Designing a minibinder against the catalytic subunit of molybdopterin synthase

A tryptophan on one of the target's strands presents its broad aromatic ring to the binder, with a loop tyrosine and a helix methionine sharing the site. The target is the catalytic subunit of molybdopterin synthase from Bacteroidota, and the binder is an 86-residue miniprotein. Every structure and binding effect here, however plausible, is computed rather than measured.

Target sequence: MTHQILLSETALSIDETYQYLQDPEAGGICLFVGTIRNKNQHKDVEHLTMEAYSAMAKKQMERIANEAATQWPIRKISVSHRTGKLEIGDIAVIIGVCSVHRAEAFKACEWLIDTLKQEVPIWKNEFYTDGSAWLVPHP

Starting binder: EENYTFEFTRERKGGGVRKKLTITLNDGRRVILRDRLDALDPEFADLPPENYPAWKVTVIDKDGDERVEYFNEFKDAERFTDRQLQ

Predicted complex (target, then binder):
């Protein structure tokens, strides 16, 4: 198994992720693309910021990629996360997995996005169209 | 191996989910980076909400004594936290 880890302040590329995942021995590619929605709860989202403790976030992204490969026979893993200011419709995260058969790709991809949200130090701050914000320390 | 371990956790407080990074250094110190102001922090009781600092870093020495620093910008909190790990 090989992997690619990216934290980027610039737009993530689905095509670059897909090209990395090309493998003549793989019959399945699974991609998860997390985008920014225009609503959260009872408010219209204007934009948001994603803040990452970069060194530790990268270490955790590498660790979870390696951990996924101990659970399923995965050939390649790509984990990319956007940081900085994001607008509605922007891609926040791309998880890509390729494997011989599709079942492992689906399982690893789902596990990776769930685990990333739980264990990688990335904070999301939302700013709303009414001028309010969901920041530290607002409920 | 690094001079520290760390844990990223989510806590339910005040009707929302709060995130914190707890760093435990091999010399017995702890550093806690949080993504929001604790609602029970009395030194900000007189400020308008727009003036509350967004980030809080707590340094706990090996004797348990706490030093708290506040930051408006995440990069300043990150830089301060990095300095504690050196």
């Amino acid at each position: 198994m090989t992997h690619q880890i990216l934290l980027s302040e610039t737009a993530l590329s689905i095509d670059e992720t897909y090209q990395y995942l090309q493998d003549p021995e793989a019959g399945g590619i699974c991609l998860f693309v997390g985008t920014i929605r225009n609503k959260n709860q009872h408010k219209d989202v204007e934009h948001l910021t994603m803040e990452a403790y970069s060194a530790m976030a990268k270490k955790q992204m590498e660790r979870i990629a390696n951990e996924a490969a101990t659970q399923w026979p995965i050939r390649k893993i790509s984990v990319s996360h956007r940081t900085g200011k994001l607008e509605i419709g922007d891609i926040a995260v791309i998880i890509g997995v390729c494997s011989v058969h599709r079942a492992e790709a689906f399982k690893a991809c789902e596990w990776l996005i769930d685990t990333l949200k739980q264990e990688v130090p990335i904070w999301k701050n939302e700013f709303y169209t009414d001028g309010s914000a969901w920041l530290v320390p607002h409920p | 191996e690094e001079n520290y371990t760390f844990e990223f956790t989510r806590e339910r407080k005040g009707g929302g989910v709060r995130k914190k990074l707890t760093i435990t250094l091999n010399d017995g110190r702890r550093v806690i980076l949080r993504d929001r102001l604790d609602a029970l922090d009395p030194e900000f009781a007189d400020l308008p909400p727009e003036n509350y600092p967004a980030w809080k870093v707590t340094v706990i020495d090996k004797d348990g004594d706490e030093r708290v620093e506040y930051f408006n910008e995440f990069k300043d909190a990150e830089r301060f936290t990095d300095r504690q790990l050196q």

That tryptophan is the target's W123, and its companions are Y53 and M56. The binder meets them with four strands and a helix. Each candidate changes only the binder and is compared with the working design, the best so far, which is initially the starting sequence.

What happens with D35W in the third strand, together with F74Q and E78P in the helix?

Result: The candidate ranks far worse and has no reliable pose. Originally, D35 touches target W123, F74 lies against target E51, A52, Y53 and W123, and E78 meets target Y53 and hydrogen-bonds to the S54 backbone. Added bulk, a lost aromatic ring and a helix-disrupting proline are all possible causes.

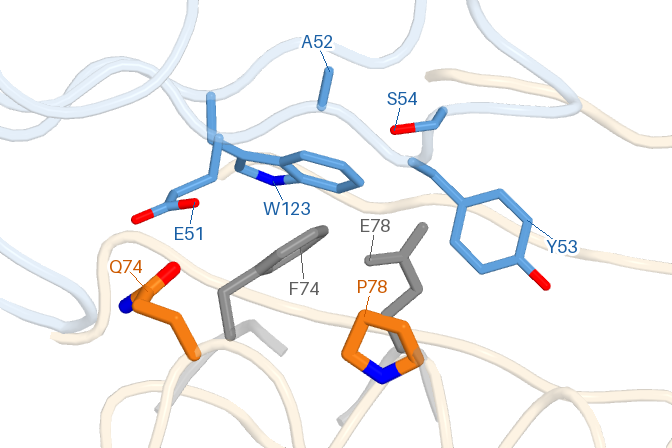
F74Q and E78P are laid onto the earlier pose near target E51, A52, Y53, S54 and W123, with old side chains gray, new ones orange and target residues blue. Here and below, any dashes link polar atoms that lie close in one sampled model; some don't hold up in repeat predictions, and the text doesn't count them.

How does the loop change L37A fare?

Result: The ranking is essentially unchanged. Neither leucine nor alanine keeps steady contact with the target, so little seems to depend on this side chain. Binder F6 newly reaches target K59, but the starting design stays.

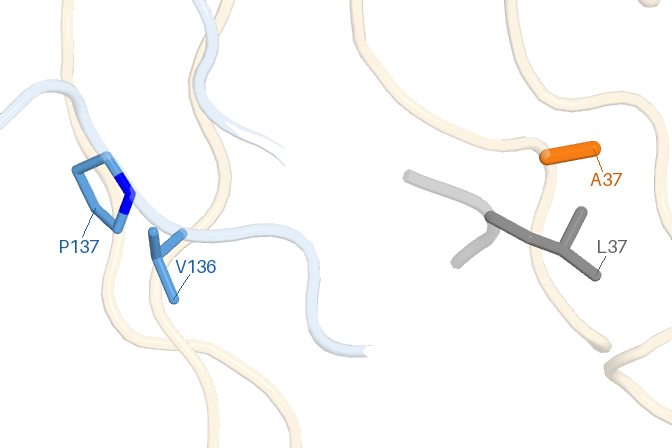
L37A is shown with target V136 and P137.

And R36M, in the same loop?

Result: It comes out level in the prediction and is not kept. The arginine only grazes target L135. Methionine makes no lasting contact, while binder L37 settles against L135, so the positive charge appears dispensable.

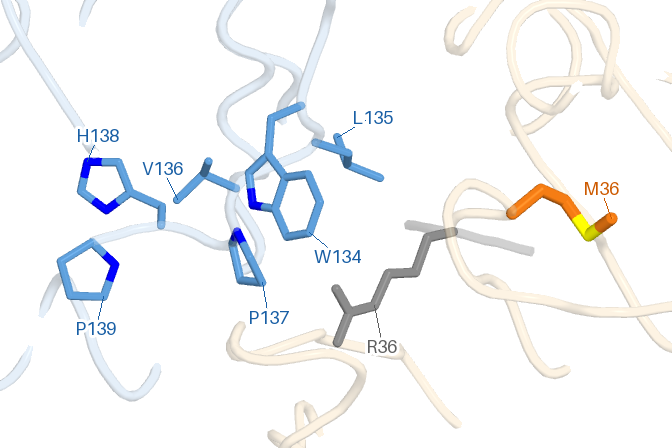
R36M is shown near target W134, L135, V136 and P137.

What about Y4N and F8L in the first strand, with R18Y in the second?

Result: The candidate ranks about the same and is set aside. L8 still covers target E119, V120 and P121 but misses W123, which F8 reaches. Binder positions 4, 21 and 23 lose target M56, and binder E2 loses its salt bridge to target K59. Y18 only skims the target. New contacts, from binder R10 to target Q118 and binder L33 to target Y53, may compensate.

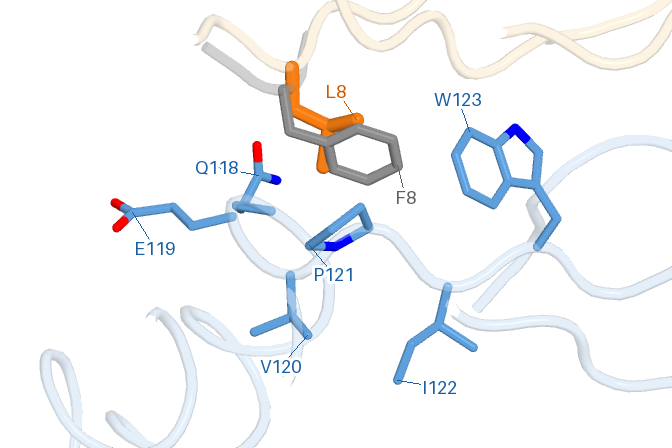
F8L is shown beside target Q118 through W123.

How does the helix respond to F74I alone?

Result: It underperforms in silico, and its placement becomes uncertain. Isoleucine is hydrophobic too, but is shorter and branches near the backbone. It probably cannot replace the flat ring that spans target E51, A52, Y53 and W123. F74 stays.

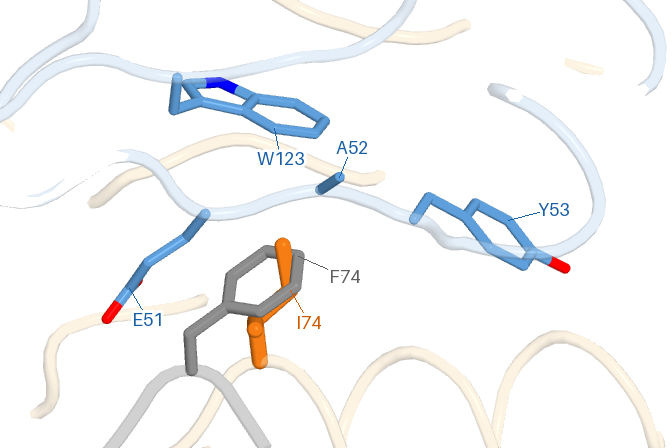
F74I is shown with target E51, A52, Y53 and W123.

What follows from D35N in the third strand and E78Q in the helix?

Result: The pair is predicted to stabilize the complex and enters the working design. Each acid becomes a neutral amide of similar size. N35 still touches target W123, and Q78 still touches target Y53, though the hydrogen bond to the target's S54 backbone disappears. Target Y53 gains packing from binder L33 and a hydrogen bond from the backbone of binder D82. Neutral groups may be easier to bury beside these rings, but neither change is tested alone.

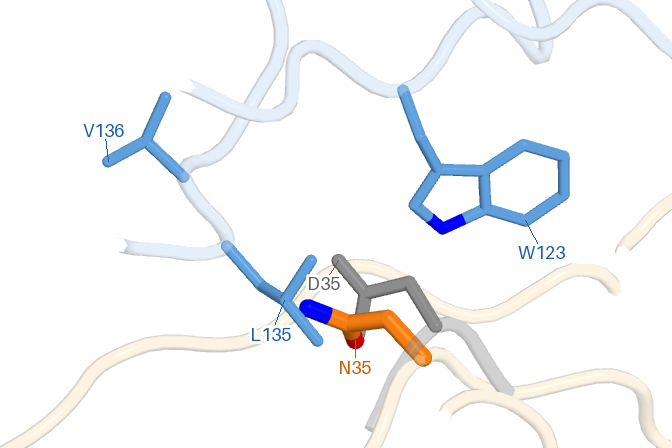
D35N is shown with target W123, L135 and V136.

Where do Y4F in the first strand and Q78Y in the helix lead?

Result: This candidate falls behind in the prediction and is dropped. F4 retains the contact with target M56, and Y78 the one with target Y53, but binder F74 loses its hold on Y53. The new ring at 78 may crowd it, although the missing hydroxyl at 4 could also matter.

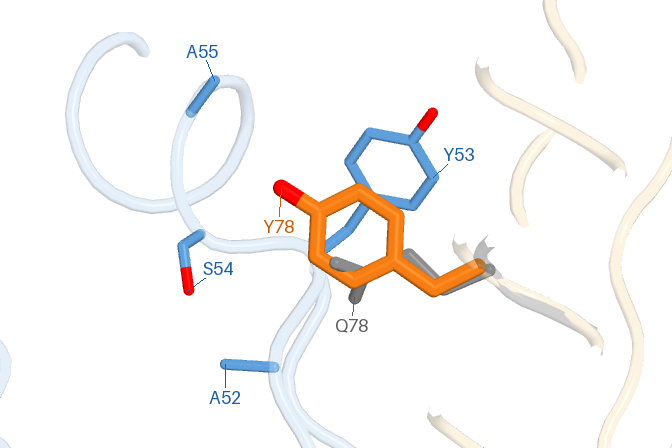
Q78Y is shown with target A52, Y53, S54 and A55.

How do E2W, near the chain's start, and F74M do together?

Result: They rank worse and are not kept. W2 rests against target K59 but cannot form glutamate's salt bridge, and binder F6 loses K59. M74 reaches the same target residues as phenylalanine, perhaps less snugly. Either change could be responsible.

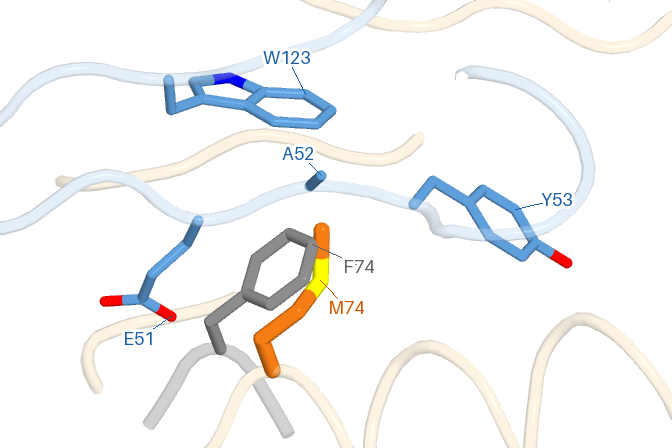
F74M is shown with target E51, A52, Y53 and W123.

What comes of R10H and K19N in the first two strands, plus N26D in a loop?

Result: The candidate outperforms the working design in silico and replaces it. R10 hydrogen-bonds to target Q118, whereas H10 bonds to that residue's backbone and packs against it and target P137. N19 keeps the binder's backbone hydrogen bond to target W123 and now packs there too. It gives up lysine's contacts with target K117 and P137 but bonds to the target's L135 backbone.

Binder Y4, F8 and V17 also gain contacts with target K59, I122 and W134, respectively, while position 26 stays off the interface. Shorter polar side chains may let the strands sit closer, though the credit belongs to the set.

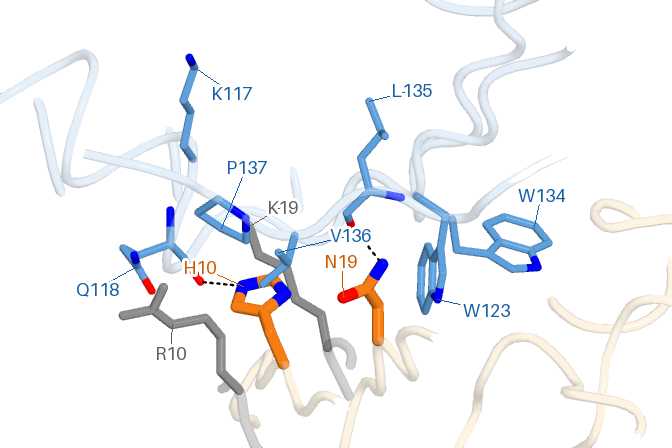
K19N and R10H are shown among target K117, Q118, W123, L135 and P137.

What if R36V and A39V in the loop accompany T81V in the helix?

Result: The trio is predicted to destabilize the complex greatly and is discarded. V81 touches target Y53 as threonine does, and neither loop valine engages the target steadily. Further away, binder Y4, H10 and V17 lose their recent contacts with target K59, P137 and W134. This suggests a shifted fit, but the local contacts do not explain so large a drop.

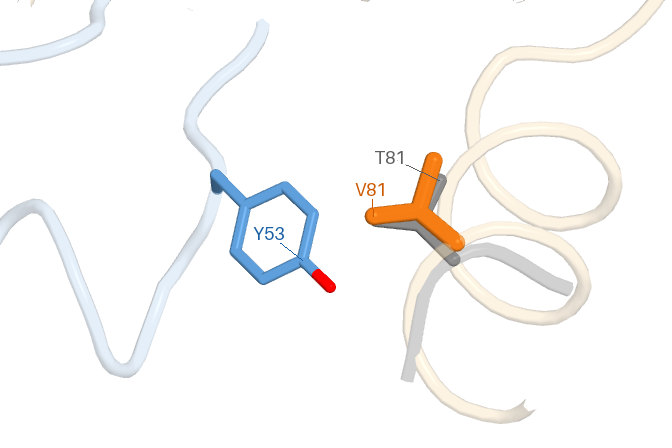
T81V is shown with target Y53.

Does G14N, in the loop between the first two strands, make a difference?

Result: There is no clear difference in rank, so glycine stays. Neither residue holds a contact with the target. A new hydrogen bond from the backbone of binder R36 to target W134 brings no evident advantage.

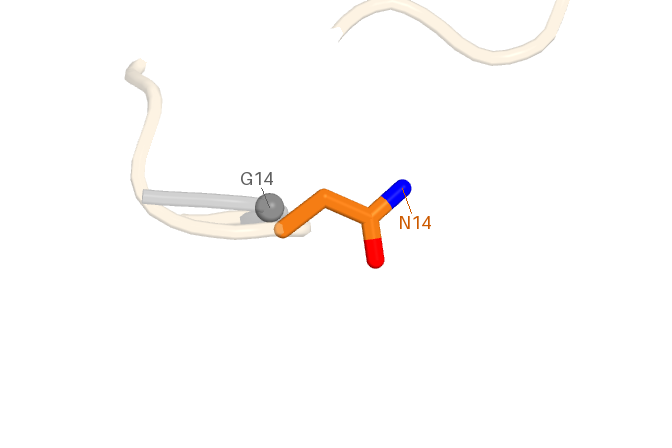
G14N is shown, with no target residue near enough to draw.

And G14N combined with A39V?

Result: In silico the pair performs on a par with the working design and is not adopted. Both positions remain off the interface, although binder R36 and D38 now hydrogen-bond to target W134. A39V is tolerated here, which points to R36V, T81V or the combination as the cause of the earlier drop.

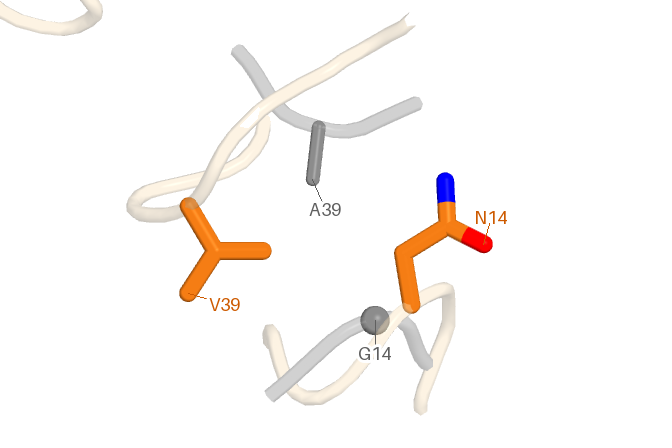
G14N and A39V are shown, with no target residue close enough to include.

How do K20A in the second strand and A54R in the fourth turn out?

Result: They come out behind in the prediction and are left out. Position 20 only brushes target W123 either way. A54 skims target W134, while the long arginine reaches target F127. Meanwhile binder E2 and Y4 lose their polar links to target K59, and binder F8 loses target I122. The new contact may come at the cost of the wider fit.

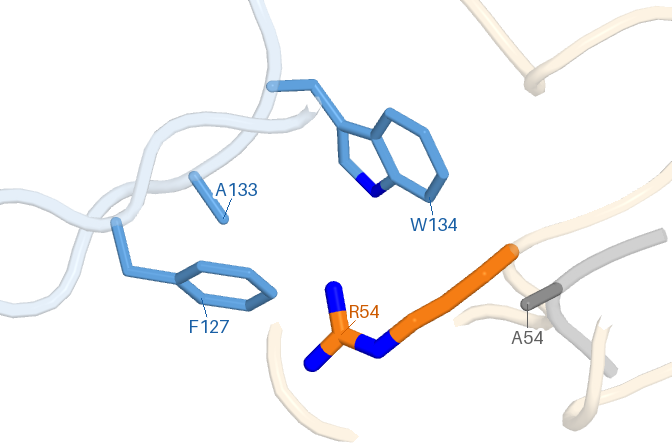
A54R is shown with target F127, A133 and W134.

What is the effect of F6L, L21E and N35D, one in each of the first three strands?

Result: The candidate ranks much worse, with no dependable pose. In the working design, F6 covers target M56 and Q60, L21 nestles among target Y53, M56 and W123, and N35 meets target W123 and W134. A charge in L21's hydrophobic surroundings is a likely culprit, but the smaller residue at 6 and the restored acid at 35 may contribute.

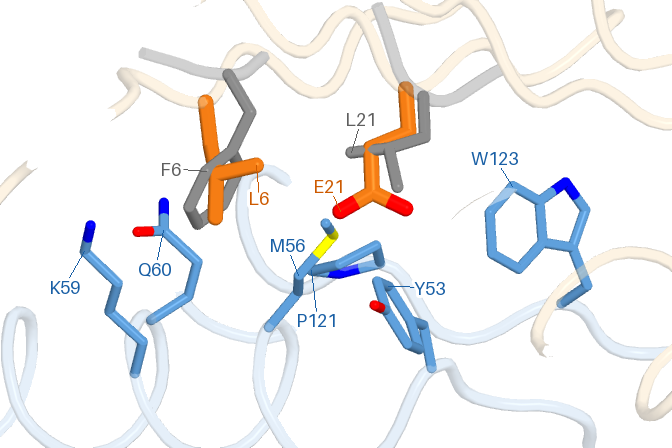
L21E and F6L are shown with target Y53, M56, Q60, P121 and W123.

What does L85S do at the end of the helix?

Result: The predicted stability hardly moves, and leucine stays. It only lightly touches target Y53 and M56, which may be why serine can let go of both. Binder Y4's bond to target K59 and binder F8's contacts with target E119 and V120 also lapse without a clear penalty.

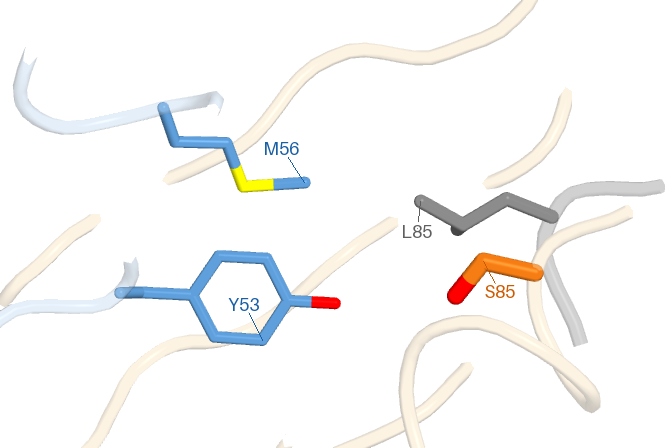
L85S is shown with target Y53 and M56.

How does the charge reversal R18E in the second strand fare?

Result: It comes out ahead in the prediction and joins the working design. Neither side chain touches the target steadily, so contacts do not explain the gain. An effect on long-range electrostatics or on the binder's own fold is possible.

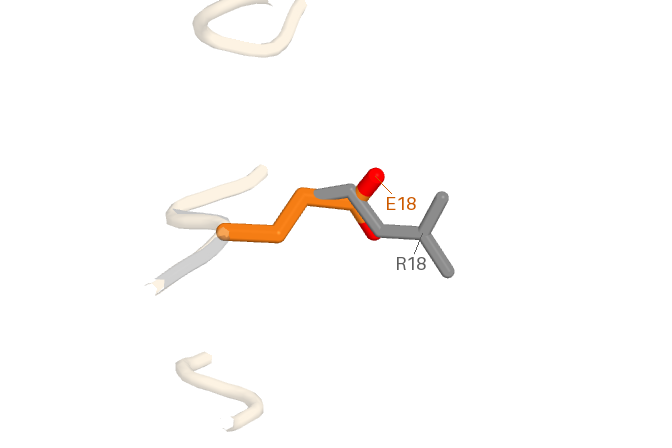
R18E is shown, with no target residue within drawing range.

What about R34K in the third strand, L37F in the loop and Q78A in the helix?

Result: This combination underperforms in silico and is dropped. Position 34 still just grazes target W123, and F37 loses leucine's faint contact with target W134. A78 still touches target Y53, but the backbone of binder D82 no longer bonds to it. Glutamine may help seat the helix, though these changes cannot be separated.

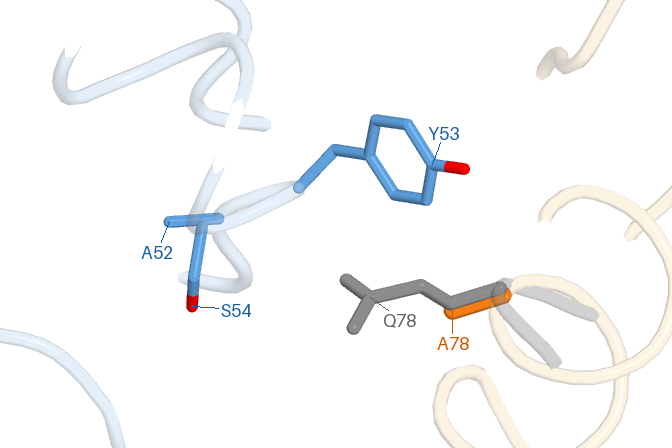
Q78A is shown with target A52, Y53 and S54.

What happens with N35F in the third strand and L85F in the helix?

Result: A large destabilization of the complex is predicted, and neither change is kept. F85 packs against target M56, but F35 abandons asparagine's contacts with target W123 and W134 for L135. Binder F8, H10 and V17 lose target I122, P137 and W134, respectively. Bulk at 35 may push the strands away, which would also fit the candidate carrying D35W, though neither change appears alone.

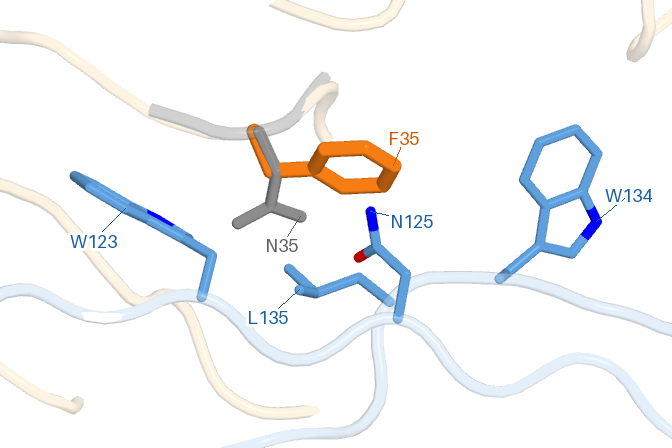
N35F is shown with target W123, N125, W134 and L135.

The best design overall carries R10H, R18E, K19N, N26D, D35N and E78Q. It ranks far better than the start, and its interface is predicted with confidence.

Final binder: EENYTFEFTHERKGGGVENKLTITLDDGRRVILRNRLDALDPEFADLPPENYPAWKVTVIDKDGDERVEYFNEFKDAQRFTDRQLQ

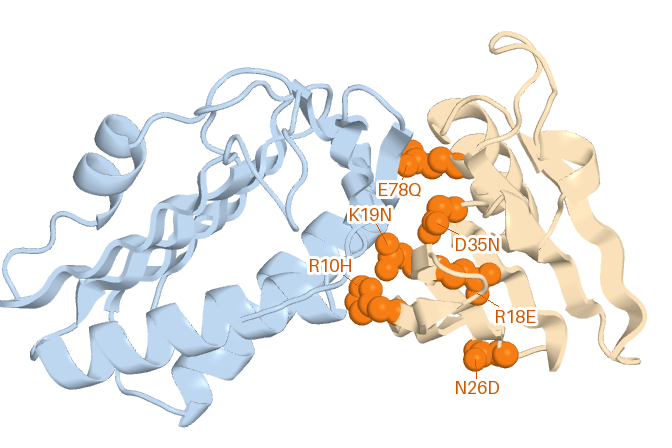
The final complex is shown with the target pale blue, the binder pale orange and side chains that differ from the start as orange spheres.

For this target, the predictions favor hydrophobic cover over Y53, M56 and W123. Binder F74 has the clearest support for an aromatic ring, since isoleucine alone ranks worse. Binder L21 touches all three target residues, with L33 and W55 joining it at W123 and Y4, F6 and I23 at M56. Binder F8 covers target E119 through W123, although leucine is tolerated there in one combination.

Around that core, the favored designs use modest polar side chains: binder H10 and N19 to reach the target's backbone, N35 beside target W123 and W134, and Q78, T81 and D82 around target Y53. Binder E2 pairs with target K59, and glutamate is preferred to arginine at binder position 18 despite making no steady contact.

The predictions argue against replacing binder F74 and, on evidence from combined changes only, against a charge at 21, a large ring at 35, or proline, tyrosine or alanine at 78. Single changes at binder positions 14, 36, 37 and 85 make little difference, and extra contacts alone do not ensure stronger predicted binding.